# A minibinder on the surface of Cas2

The surface we are looking at is built from two helical stretches, with strand residues and a short turn alongside. It offers tyrosine and histidine rings to lean against, serine and threonine hydroxyls for hydrogen bonds, and positively charged arginines. It belongs to our target, CRISPR-associated endoribonuclease Cas2 2 from Chloroflexus aurantiacus.

Here is the target: MQCLVIYDIPNDRARQRVADACLDYGLQRIQYSAFAGNLSRTHQRALFGEITRRVKGHTANVQLFVFDSKTWSDRRILEQQYDDA

And here is our starting minibinder, 64 residues long: SKEYEEYLKKMREVAKILVKEFGLKDPEKYLKEYLKQYPIKPPGVTLEEMEEDFSDFLKEKLAQ

The two are predicted to dock like this:
Amino acid sequence: MQCLVIYDIPNDRARQRVADACLDYGLQRIQYSAFAGNLSRTHQRALFGEITRRVKGHTANVQLFVFDSKTWSDRRILEQQYDDA
Amino acid sequence: SKEYEEYLKKMREVAKILVKEFGLKDPEKYLKEYLKQYPIKPPGVTLEEMEEDFSDFLKEKLAQ
Repeated sequence: MQCLVIYDIPNDRARQRVADACLDYGLQRIQYSAFAGNLSRTHQRALFGEITRRVKGHTANVQLFVFDSKTWSDRRILEQQYDDA
Repeated sequence: SKEYEEYLKKMREVAKILVKEFGLKDPEKYLKEYLKQYPIKPPGVTLEEMEEDFSDFLKEKLAQ
């Protein structure tokens, strides 16, 4: 199952620990606060439980989405790099 | 760890049963592929959940 984890976590340490959990589960970072990759149902539950523990006591919004492969592949992407200082 | 070794024993048994039920051969091959994709043991995972996960994994492999 293709998964997407997104979050908004103001505290820097808590935010880093959530990113670390996503990396531990084999997800890849696709934006500053977004990770994607394949997870089984039990690993989805395990990851979200771990994220919940790591943000305990902190302001946080965390969402985990599950997509079939076709829905995920149909997403539109714009990627550009410029020095916009 | 001892907990991970117990998990591996159970996953190996799950693989032997389900690979055979799917009409496939070489359960160790599929187990190795599964653990490469999912190296972390889910906390509190039940045998039923392990069976469901591995079944879904095999279905994905056959659909490729």

On the target, the helices supply D24 and Y25, then R41, T42, H43, R45 and A46. The strands supply M1, N38 and L39, and S40 sits in a loop.

Every structure and outcome here is a prediction, with no affinity measurement behind it. At each step, a script makes replacements in the best design so far, which we call the incumbent. The starting design cannot be placed on the target with confidence.

## Outside the contact patch

We begin with K16→E + E51→K, in the binder's first and third helices, and the pair is predicted to boost binding. Neither new side chain holds a steady contact with the target. Exchanging the charges may suit the binder's own fold, but that is only an inference. This design becomes the incumbent.

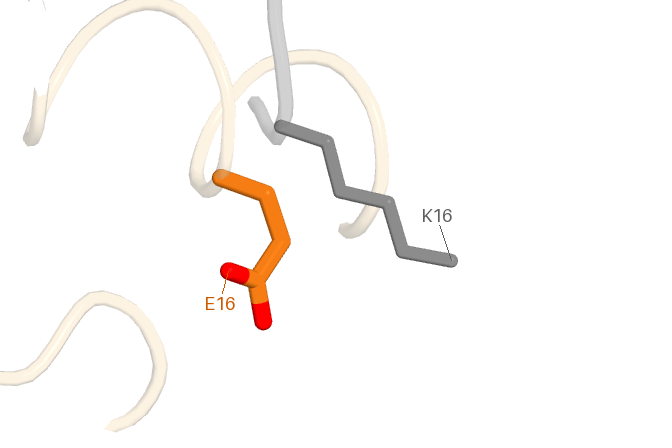
The binder's K16→E, with the old side chain gray and the new one orange; target residues, blue in these close-ups, are too distant to appear here. These views use one predicted model apiece and draw its polar contacts as dashes; some don't hold up in repeat predictions, and the text doesn't count them.

Next comes K41→V + L47→K, in the binder's loop and third helix, which ranks slightly better. Neither position engages the target steadily before or after, so contacts leave this small gain unexplained. We carry both replacements forward.

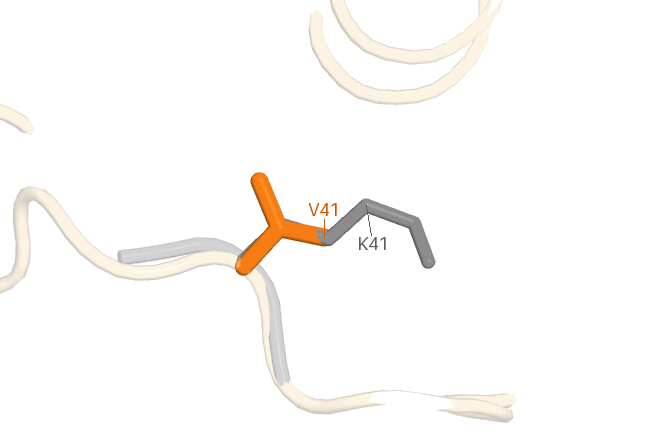
The binder's K41→V, with no target residue near enough to draw.

With I17→E, in the first helix, predicted binding is essentially unchanged. Neither side chain has a lasting partner on the target. Elsewhere, binder P43 settles against target A46, while binder Y38 stops leaning on target N38. The incumbent stays.

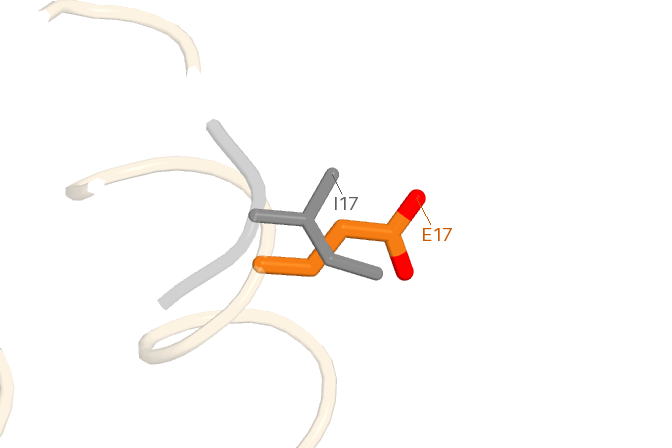
The binder's I17→E, with no target residue in range.

## The binder's loop and its flanking helices

Now take I40→N + E51's replacement changed again, K51→Y, in the loop and third helix. This is a far poorer predicted binder, with no reliable placement. In the incumbent, I40 rests against target D24 and Y25, and its backbone hydrogen-bonds to target H43, while K51 has no steady partner. Polar asparagine plausibly fits that spot less well than greasy isoleucine, though the new tyrosine may share the blame. We keep neither.

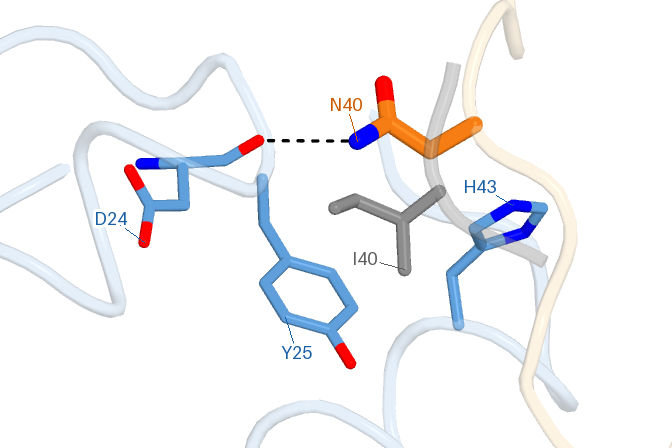
The binder's I40→N beside target D24, Y25 and H43.

Further along the loop, P43→E ranks about the same. The proline only grazes target R45 and A46, whereas glutamate forms a salt bridge with target R53. Meanwhile the binder's Y38, D56 and E60 lose their respective contacts with target N38, R41 and M1. Gain and losses may cancel, and the proline stays.

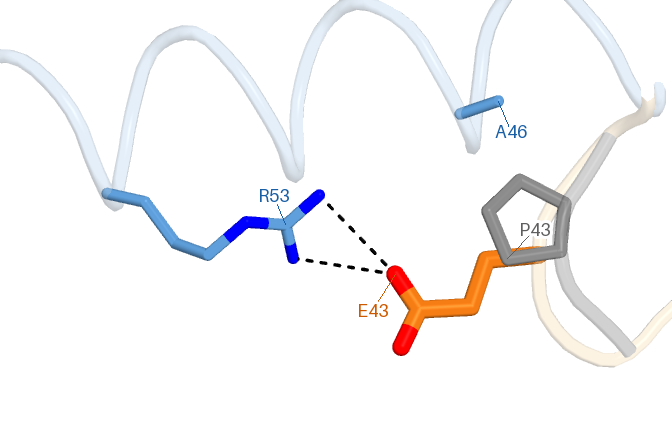
The binder's P43→E with target A46 and R53.

The loop pair Y38→Q + P42→N underperforms badly in silico. In the incumbent, Y38 lies against target N38, L39, S40 and H43 and hydrogen-bonds to the backbone of that serine, while P42 covers target T42 and H43. With flexible amides in place of these rings, no convincing pose remains. Lost packing or a looser loop could be responsible, and we drop the pair.

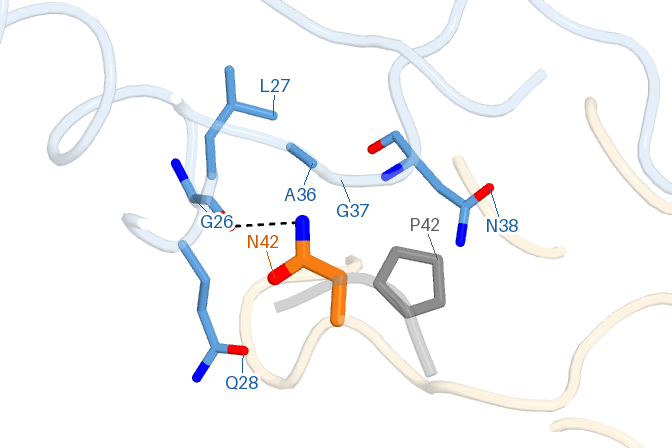
The binder's P42→N, with the old binder overlaid on the new pose, near target G26, L27, Q28, A36, G37 and N38.

What about Q37→T + I40→M, in the second helix and loop? It ranks worse. Threonine gives up a faint touch on target N38. Methionine preserves the backbone bond to target H43 and the packing on Y25, but not that on D24. Binder Y38 also loses its packing on target N38 and its bond to target S40, although binder D53 gains a bond to the backbone of target T42. Isoleucine's branched shape may matter, but this step does not isolate it. The incumbent stands.

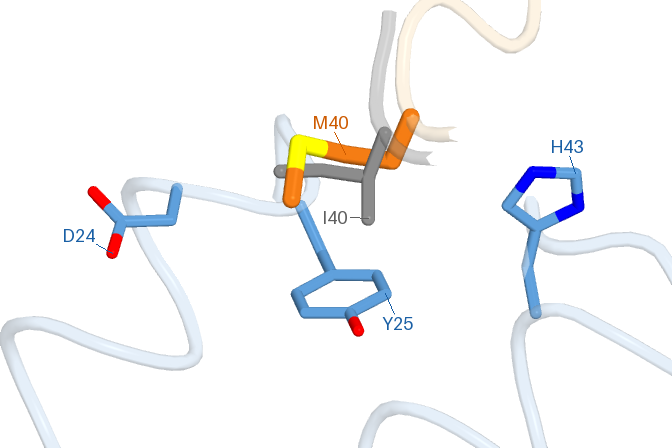
The binder's I40→M alongside target D24, Y25 and H43.

Then V45→F + E60→Y, in the loop and third helix, is predicted to diminish binding. Phenylalanine meets target T42 as valine does, while tyrosine trades a hydrogen bond to the backbone of target M1 for bonding and packing with target N38. Binder P42 and D53 gain contacts with target A46 and H43, respectively. However, binder Y38 loses packing on target N38 and S40, as does binder E49 on target T42. The larger rings may shift the fit, and neither is retained.

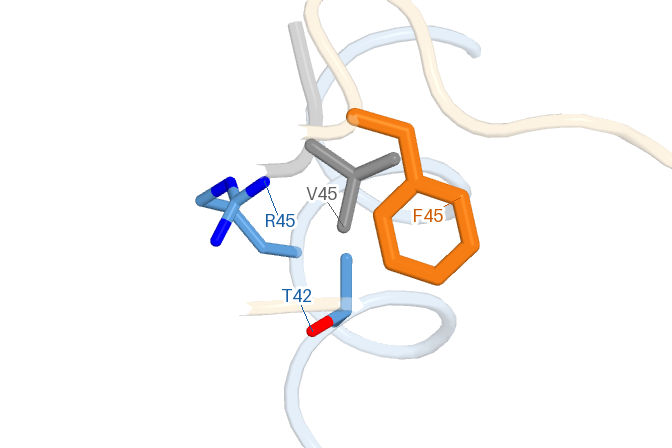
The binder's V45→F with target T42 and R45.

Another step in the loop and third helix, P43→I + E60→L, ranks far worse, and the binder's placement becomes uncertain. The proline only skims target R45 and A46 but may shape the loop, and leucine's side chain cannot supply glutamate's hydrogen bond to target M1. Either could matter, and both are discarded.

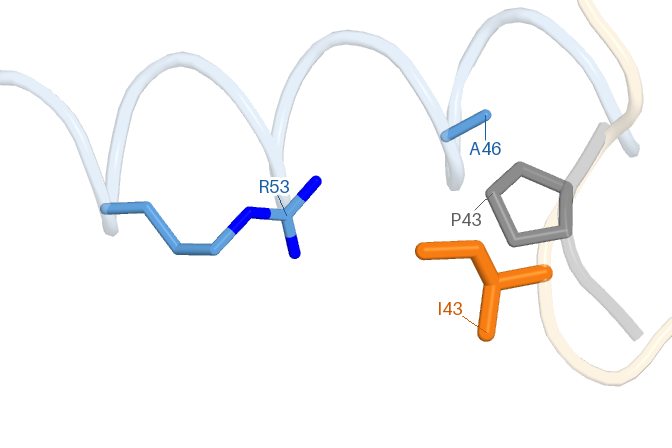
The binder's P43→I near target A46 and R53.

In the second helix, Q37→K outperforms the incumbent in silico and is kept. Lysine, like glutamine, merely brushes target N38, and binder Y38 stops packing on that residue. These contacts do not explain the gain, but they suggest that this particular packing is dispensable.

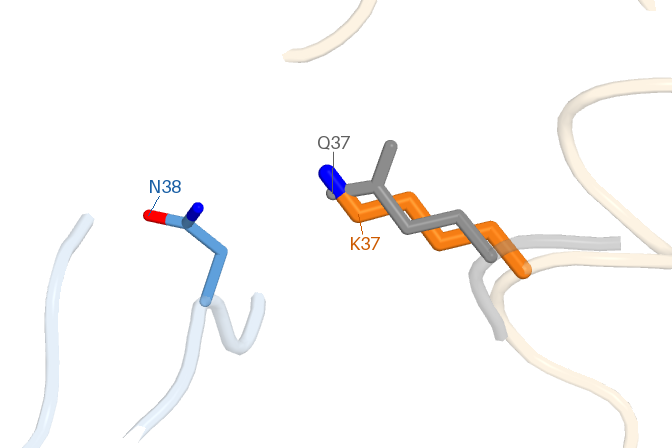
The binder's Q37→K next to target N38.

## The binder's third helix

Here D53→Y is predicted to diminish binding sharply. The aspartate nestles against target S40 and T42 and hydrogen-bonds to them; with tyrosine, there is no dependable pose. A short carboxylate suits those small hydroxyl-bearing residues, and a bulky ring probably cannot fit. We hold on to the aspartate.

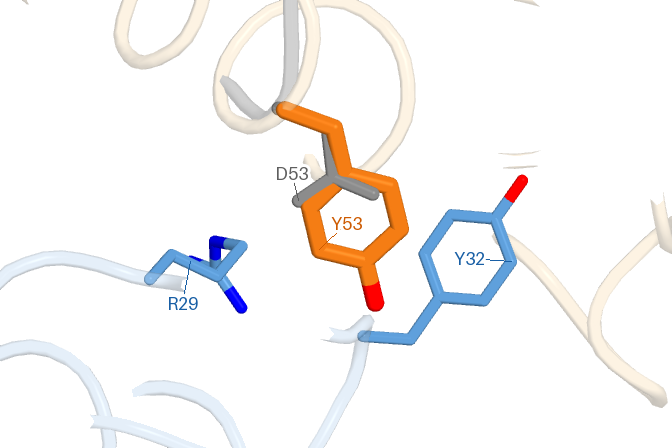
The binder's D53→Y, with the old binder overlaid on the new pose, near target R29 and Y32.

One turn along, D56→E gives a better predicted binder and a new incumbent. Aspartate's salt bridge with target R41 gives way to a hydrogen bond with the backbone of target M1. The charge is the same, so the benefit plausibly comes from glutamate's extra reach.

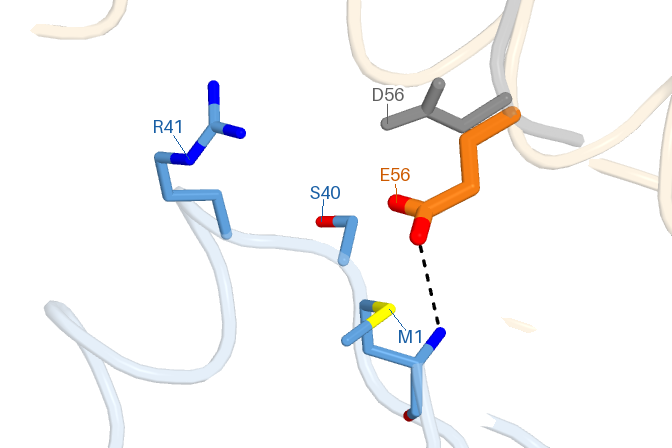
The binder's D56→E with target M1, S40 and R41.

Earlier in this helix, E49→D underperforms in silico. The salt bridge to target R45 survives, but the shorter side chain no longer lies against target T42. Binder V45 and D53 lose their packing there too, though binder K37 gains a hydrogen bond to target N38. Charge alone appears insufficient, and glutamate stays.

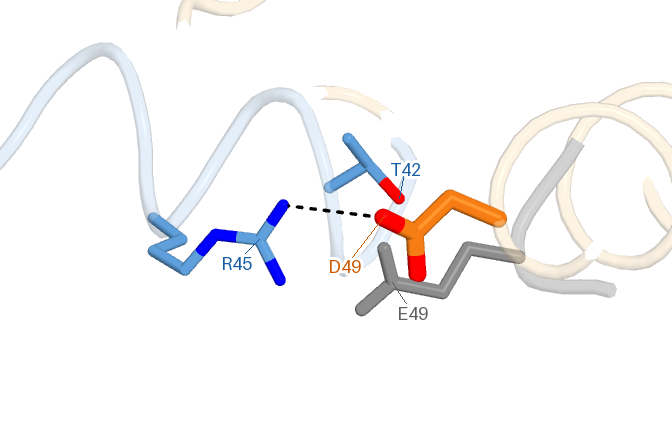
The binder's E49→D beside target T42 and R45.

Combining E49→N + E60→L yields a much poorer predicted binder. Asparagine still touches target T42 but cannot form the salt bridge with R45, and leucine loses the bond to target M1. Binder V45 and D53 again lose packing on target T42, while binder K37 bonds to the backbone of target N38. Removing the carboxylates is the likely cost, though we cannot apportion it. The incumbent remains.

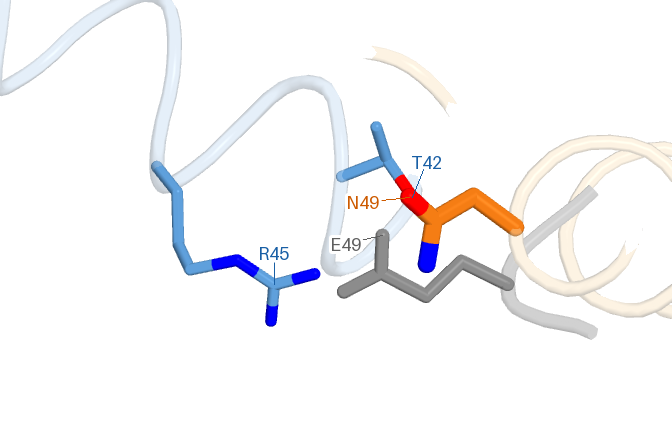
The binder's E49→N with target T42 and R45.

## The whole interface

The best design carries K16→E + Q37→K + K41→V + L47→K + E51→K + D56→E. It ranks far better than the start, and its predicted interface is moderately confident.

Its sequence is: SKEYEEYLKKMREVAEILVKEFGLKDPEKYLKEYLKKYPIVPPGVTKEEMKEDFSEFLKEKLAQ

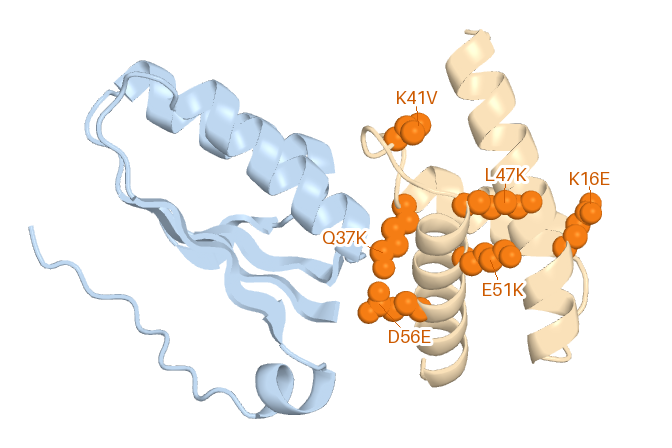
The final complex, with the target pale blue, the binder pale orange, and side chains that differ from the start as orange spheres.

So what does this target want? The predictions favor a binder loop of rings and compact hydrophobic side chains. Binder Y38 lies on target L39 and H43 and bonds to the backbone of S40. Binder I40 meets target D24 and Y25, while binder P42 and V45 gather around target T42.

Beside that loop, they favor an acidic helix face with side chains of suitable length. Binder E49 spans target T42 and R45, binder E52 pairs with target R41, and the short binder D53 fits against target S40 and T42. The binder's E56 and E60 reach the backbone of target M1.

They argue against a bulky ring at binder position 53 and a shortened acid at 49. Less certainly, because these replacements come in pairs, they also discourage polar amides at the loop's packing positions and giving up the glutamate at 60.